Q: Which surface of the target does this binder cover?

A: The target is an acylphosphatase from Chitinophagaceae. The binder, a helical minibinder of 70 residues, covers one of its helices, the loop leading into that helix, and parts of neighbouring loops. All structures and binding effects here are computed predictions, not laboratory measurements.

Q: The target sequence is: MTTTHLLISGKVQGVFYRISAKKMADQLGVKGWIRNTPDGNVEALLQGDQDIINRFIAWCKKGPDGAQVSSVQVATKDNTALLTAASFEIVS

The starting binder is: MSAMARAVRELHRLVRMYNAGDPGALRDIRAFAEAVRDNREIREFIRLAYELGEEEQKRALAAILRELGM

Co-folded model of the target and the binder:
Amino acid sequence: MTTTHLLISGKVQGVFYRISAKKMADQLGVKGWIRNTPDGNVEALLQGDQDIINRFIAWCKKGPDGAQVSSVQVATKDNTALLTAASFEIVS
Amino acid sequence: MSAMARAVRELHRLVRMYNAGDPGALRDIRAFAEAVRDNREIREFIRLAYELGEEEQKRALAAILRELGM
Repeated sequence: MTTTHLLISGKVQGVFYRISAKKMADQLGVKGWIRNTPDGNVEALLQGDQDIINRFIAWCKKGPDGAQVSSVQVATKDNTALLTAASFEIVS
Repeated sequence: MSAMARAVRELHRLVRMYNAGDPGALRDIRAFAEAVRDNREIREFIRLAYELGEEEQKRALAAILRELGM
């Protein structure tokens, strides 16, 4: 089980990014959360198998129609036991 | 392309039309509402988009929700 932090930059707020990401996460089985940041980016915490996390990240680099993702910064840590999420949640 | 992806693309177009004051925006909103009326997943997506939405989106999304009876 791995925990991965994403910082997603670009034109990613106001384009249905978080809702689209939640639908993808639910389909893939990724747990965690996603939020808009005050500086105009999107931040996510992901938990799941590395294979499903990698597929979710690949989607994040494109996002939904209307998004223009300029970067996805990834920080992965093994055995981070901070969050045992039952689902993937939009937290703001 | 999936039905959800087509709906997201149309939502972007409708928001732009509505915000620009395009006289065809309401007609196209009604057509969209009719096309997605029986799709619970898309209707719930639109509801969440309104609840979480930016100010530039809310008026157009509200118009769509009104046509859906939501």

Before I put F45Y on the order sheet, is it predicted to hurt binding?

A: Yes, predicted binding suffers. Phe45, in the binder's third helix, rests against target Phe16, Ile19 and Lys23. With tyrosine, the binder has no reliable placement, possibly because the added hydroxyl is hard to bury among those side chains. The starting sequence remains the working design, against which the next candidate is judged.

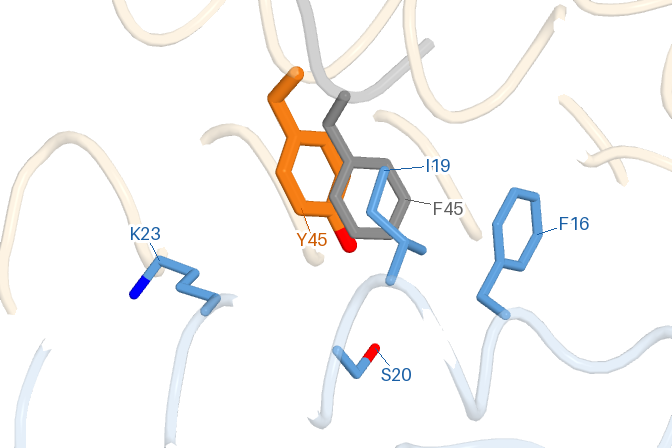
F45Y beside target Phe16, Ile19, Ser20 and Lys23, with the old side chain gray, the new one orange and target residues blue. Only one of the repeated predictions is pictured each time, with dashes for its possible hydrogen bonds; only those that persist from model to model count as bonds in the text.

Q: In the model, does L11Y tighten or loosen the complex?

A: It loosens the modelled complex greatly. Leu11, in the binder's first helix, touches target Phe16, and the tyrosine candidate finds no dependable docking position. A large ring with a polar tip may not fit where leucine does, so Leu11 stays.

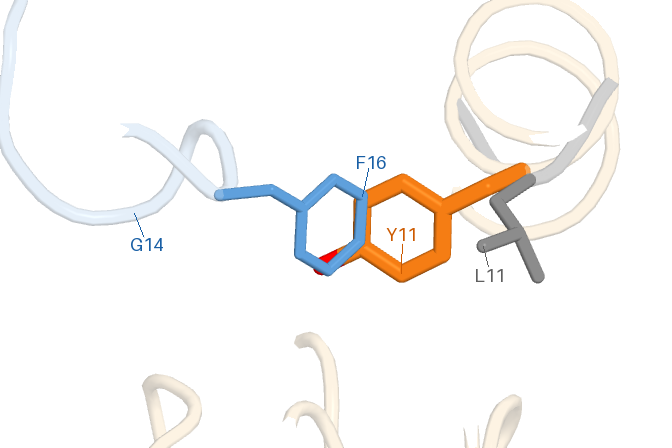
L11Y, laid onto the earlier design's pose, with target Gly14 and Phe16.

Q: For my report, what is the expected effect of M4Y on binding?

A: Essentially none is expected. Met4, in the binder's first helix, lies against target Lys23. Tyrosine keeps that contact and adds a hydrogen bond to target Ser20, which perhaps only repays the cost of displacing water. The mutation is not carried forward.

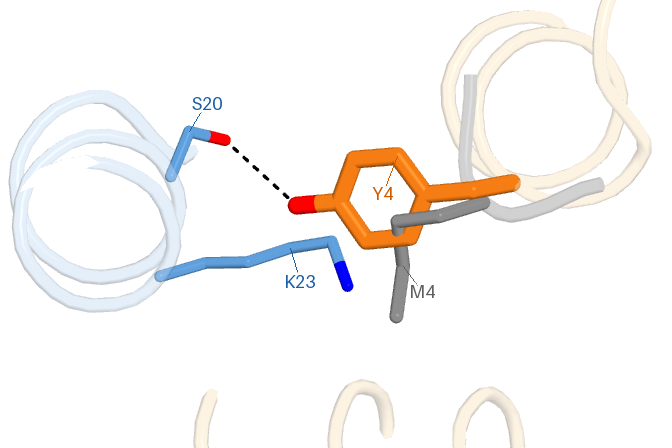
M4Y with target Ser20 and Lys23.

Q: Would A49I hurt binding?

A: Yes, predicted binding suffers badly. Ala49, in the binder's third helix, meets target Phe16 with just a methyl group. Isoleucine leaves the complex without a trustworthy arrangement, which suggests there is little spare room. Alanine stays.

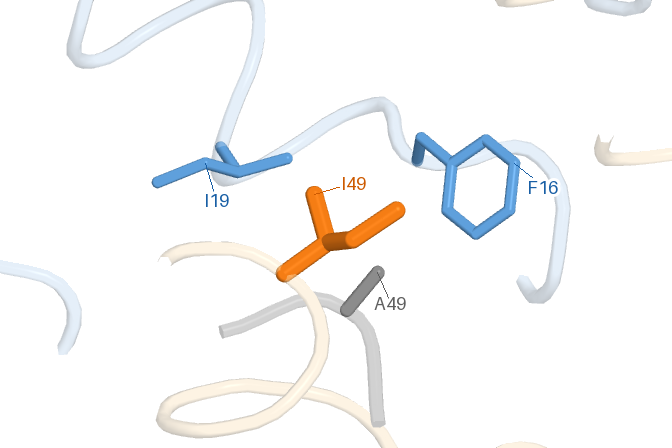
A49I with target Phe16 and Ile19.

Q: Does A49K tighten or loosen the modelled complex?

A: It is predicted to loosen it, and is dropped. Alanine's contact with target Phe16 gives way to an uncertain placement of the binder. Lysine is flexible, but probably brings too much length, as well as a charge, to this nonpolar spot.

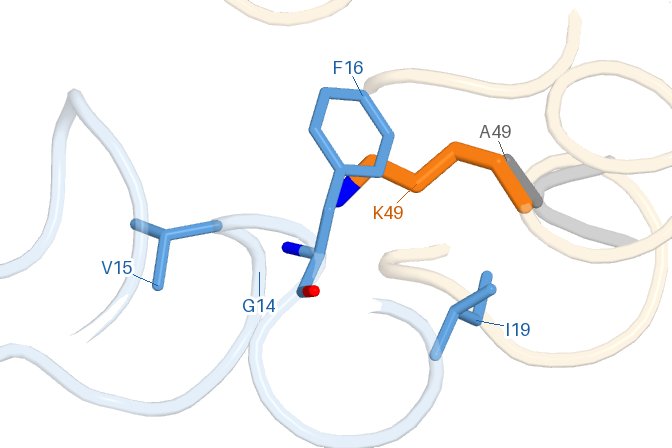
A49K, laid onto the earlier design's pose, with target Gly14, Val15, Phe16 and Ile19.

Q: What should I expect from L52K?

A: It is expected to enhance binding, and joins the working design. Leu52, in the binder's third helix, touches target Ile19 and Ile90 and hydrogen-bonds through its backbone to target Arg18. Lysine keeps the Arg18 and Ile90 contacts but leaves Ile19.

The surroundings shift too. Binder Leu48 reaches target Lys22, while binder Glu54 meets target Gln13 and bonds to the backbone of target Gly14. Binder His12 loses its bond to the backbone of target Asp65 and its contact with target Gly66, and binder Gln57 stops packing against Gly14. Lysine may suit an interface edge, where its carbon chain can pack while its charge stays in water.

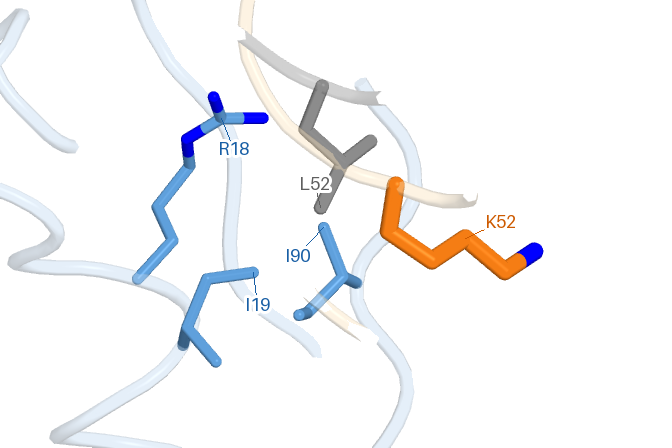
L52K with target Arg18, Ile19 and Ile90.

Q: Before I order V15I in the binder, does it hurt binding?

A: Yes, predicted binding weakens, so valine stays. Binder Val15, in the first helix, only grazes target Phe16, whereas isoleucine packs against it. Binder His12 regains its bond to the backbone of target Asp65, and binder Glu54 shifts its packing from target Gln13 to Gly14. However, binder Leu61 loses touch with Phe16, so the new contact may displace a more useful one.

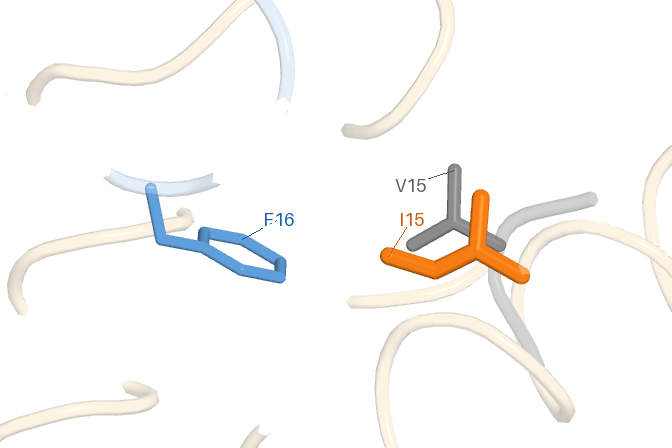
The binder's V15I with target Phe16.

Q: Is the modelled complex tighter or looser with L48I?

A: It is predicted to be looser. Leu48, in the binder's third helix, spans target Ile19, Lys22 and Ile90, but isoleucine reaches only Ile19. Branching closer to the backbone seems to give the wrong shape for this patch. Leucine is retained.

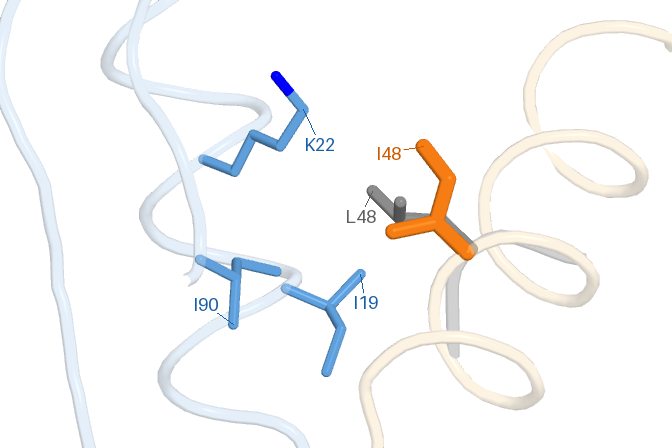
L48I with target Ile19, Lys22 and Ile90.

Q: In short, what is the expected effect of H12Y?

A: It is expected to strengthen binding, and enters the working design. His12, in the binder's first helix, touches target Val15 and hydrogen-bonds to the backbone of target Gly14. Tyrosine keeps the Val15 contact and bonds to target Lys11 instead. Its longer reach plausibly lets the ring pack while the hydroxyl finds a polar partner.

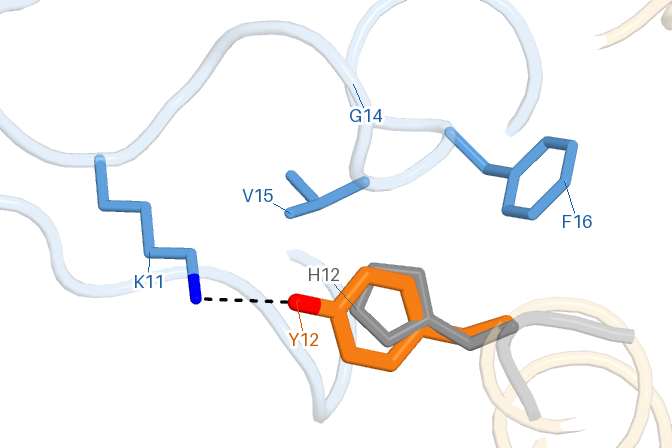
H12Y with target Lys11, Gly14, Val15 and Phe16.

Q: If I order M4F, does binding suffer?

A: No, it is predicted to help, and is carried forward. Phenylalanine lies against target Lys23, as methionine does. Elsewhere, binder Met1 meets target Asp65, and binder Tyr12 gains contact with target Phe16 as binder Val8 loses it. A ring alone cannot explain the gain, since tyrosine is neutral in the starting design. The missing hydroxyl or the intervening mutations may matter.

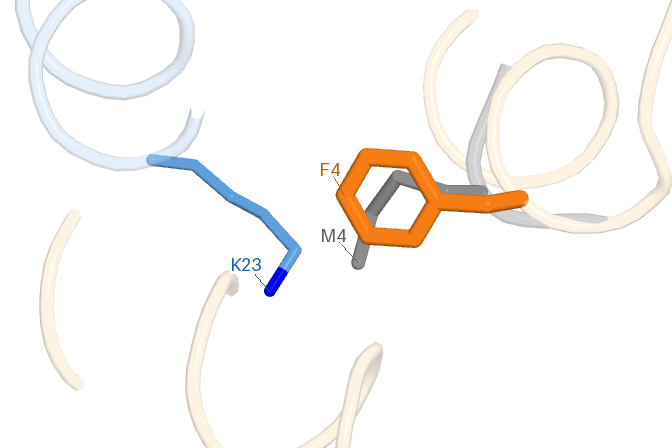
M4F with target Lys23.

Q: Does K52A tighten or loosen the complex in the model?

A: It loosens the modelled complex sharply, so lysine stays. Alanine preserves the backbone bond to target Arg18 but touches target Ile19 in place of Ile90. Binder Met1, Phe45 and Leu48 also lose their respective contacts with target Asp65, Ser20 and Ile19. Removing lysine may change how the whole binder sits.

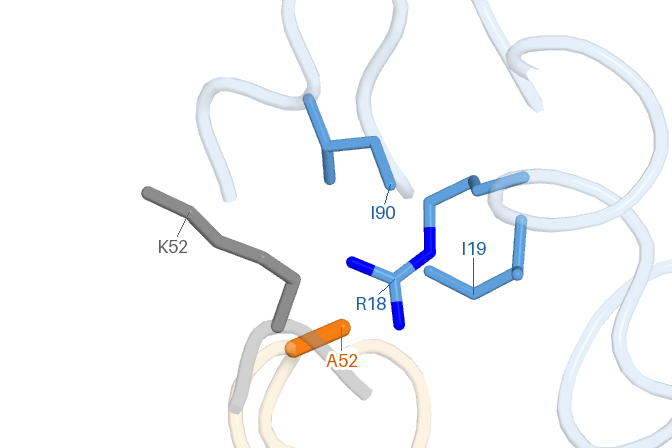
K52A with target Arg18, Ile19 and Ile90.

Q: What effect should I report for L11F?

A: It is expected to diminish binding greatly, and is set aside. Leucine's contact with target Phe16 is replaced by no convincing bound arrangement. Since tyrosine fares similarly, the ring's bulk or shape looks like a problem even without a hydroxyl.

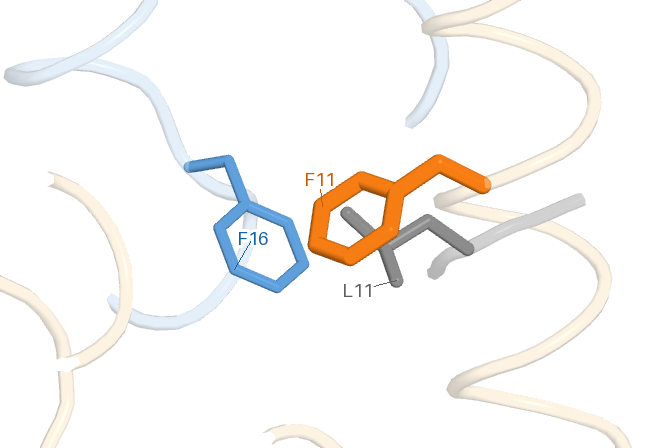
L11F with target Phe16.

Q: Before K52L goes on the order sheet, does it hurt binding?

A: Yes, predicted binding suffers severely, and the working design keeps Lys52. Restoring leucine retains the target Arg18 and Ile90 contacts and recovers Ile19. Yet binder Phe45 leaves target Ser20, binder Leu48 leaves target Lys22, and binder Glu54 loses its bond to the backbone of target Gly14. As with alanine, lysine's advantage seems to lie in the contacts it allows other residues to make.

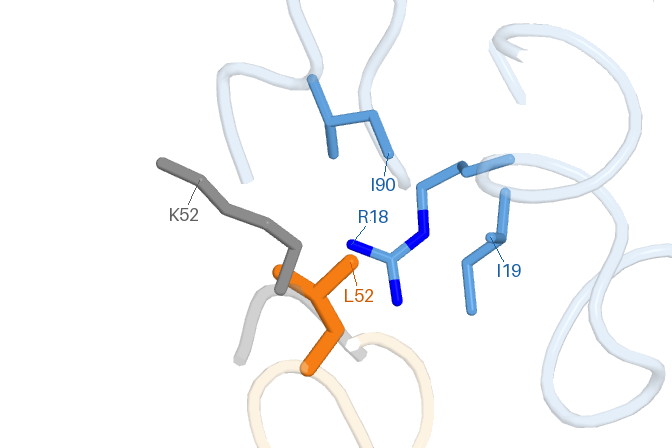
K52L with target Arg18, Ile19 and Ile90.

Q: Does E54D make the modelled complex tighter or looser?

A: Neither; the prediction is about the same, and glutamate stays. Glu54, in a binder loop, forms a salt bridge with target Arg18 and hydrogen bonds with target Asn36 and the Gly14 backbone. Aspartate keeps them all, suggesting that either length can position the carboxylate.

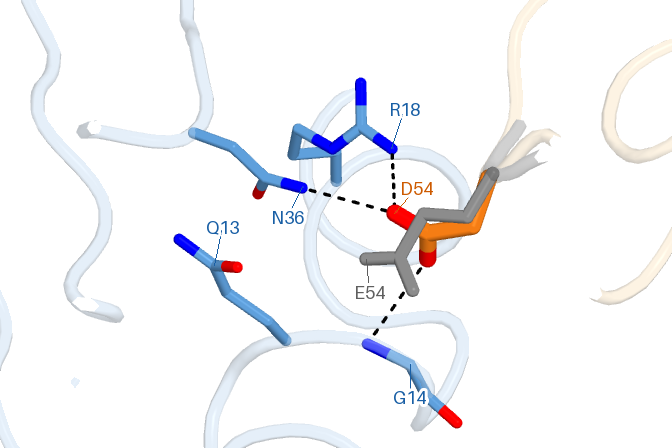
E54D with target Gln13, Gly14, Arg18 and Asn36.

Q: What is the expected effect of A49R?

A: Much weaker binding is expected, so it is not kept. In the working design, Ala49 nestles against target Phe16 and Ile19, and with arginine the binder cannot be placed with confidence. Together with isoleucine and lysine, this points to a space too small for large side chains, charged or not.

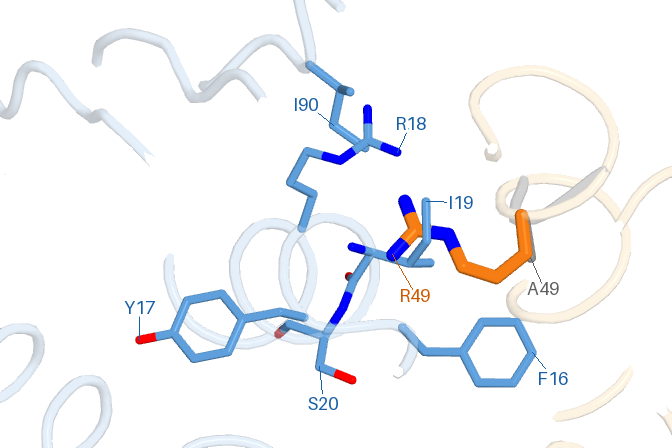
A49R, laid onto the earlier design's pose, with target Phe16, Tyr17, Arg18, Ile19, Ser20 and Ile90.

Q: Would ordering L11Q cost me binding?

A: Yes, the predicted loss is large, and leucine stays. Glutamine is near leucine in size, yet gives no reliable complex. Its polar amide is probably a poor substitute for leucine's hydrocarbon against target Phe16, so this position appears to need both the right shape and nonpolar character.

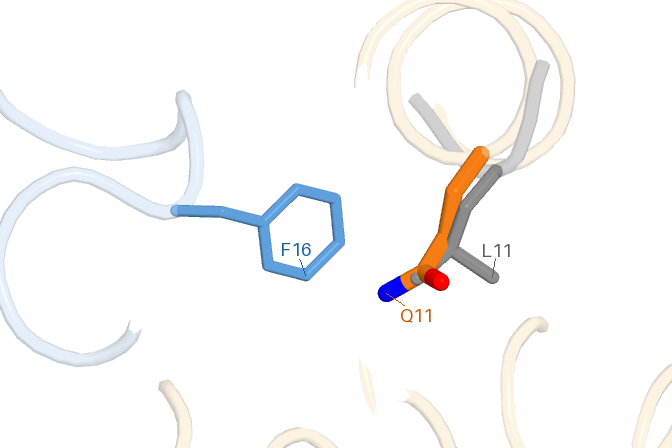
L11Q with target Phe16.

Q: In the model, does R16K tighten or loosen the complex?

A: Neither; modelled binding is essentially unchanged. Arg16, in the binder's first helix, makes no lasting contact with the target, nor does lysine, which likely explains the indifference. Arginine remains.

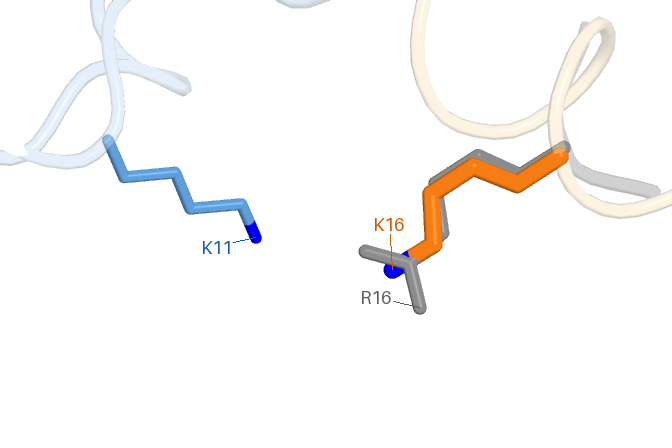
The binder's R16K with target Lys11.

Q: Which design comes out best overall?

A: The one carrying L52K, H12Y and M4F. Its predicted binding is far better than that of the starting design, and its interface is modelled with confidence.

Its sequence is: MSAFARAVRELYRLVRMYNAGDPGALRDIRAFAEAVRDNREIREFIRLAYEKGEEEQKRALAAILRELGM

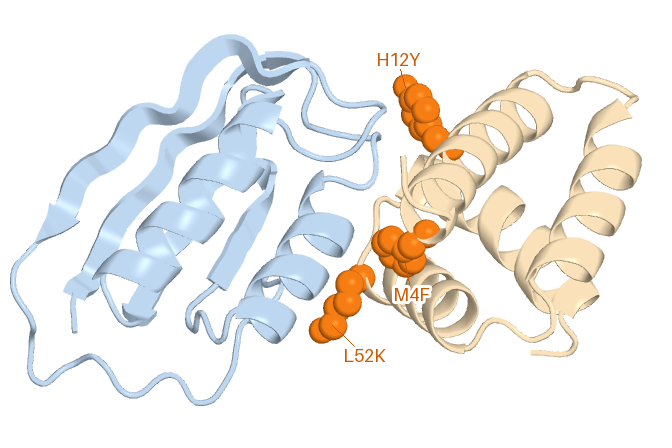
The whole final complex, with the target pale blue, the binder pale orange, and the M4F, H12Y and L52K side chains as orange spheres.

Q: So what does this target want from a binder?

A: The predictions favor a closely fitted nonpolar core. Binder Leu11, Phe45, Ala49 and Leu61 surround target Phe16, while Phe45, Leu48 and Ala49 cover target Ile19. Among the side chains compared, they prefer leucine at 11 and 48, phenylalanine at 45 and small alanine at 49.

Around that core, they favor binder Phe4 against target Lys23, binder Tyr12 reaching target Lys11, and binder Lys52 against target Ile90. Either acidic residue serves at binder position 54, facing target Gly14, Arg18 and Asn36. Binder Arg9 and Glu41 form salt bridges with target Asp65 and Lys23, respectively, and binder Gln57 bonds to the backbone of target Gly14, though no candidate tests their worth.

On the binder, the predictions argue against rings or glutamine at 11, isoleucine at 15 or 48, a hydroxyl on the ring at 45, large side chains at 49, and alanine or leucine at 52. They favor preserving the core's fit and refining the residues around it.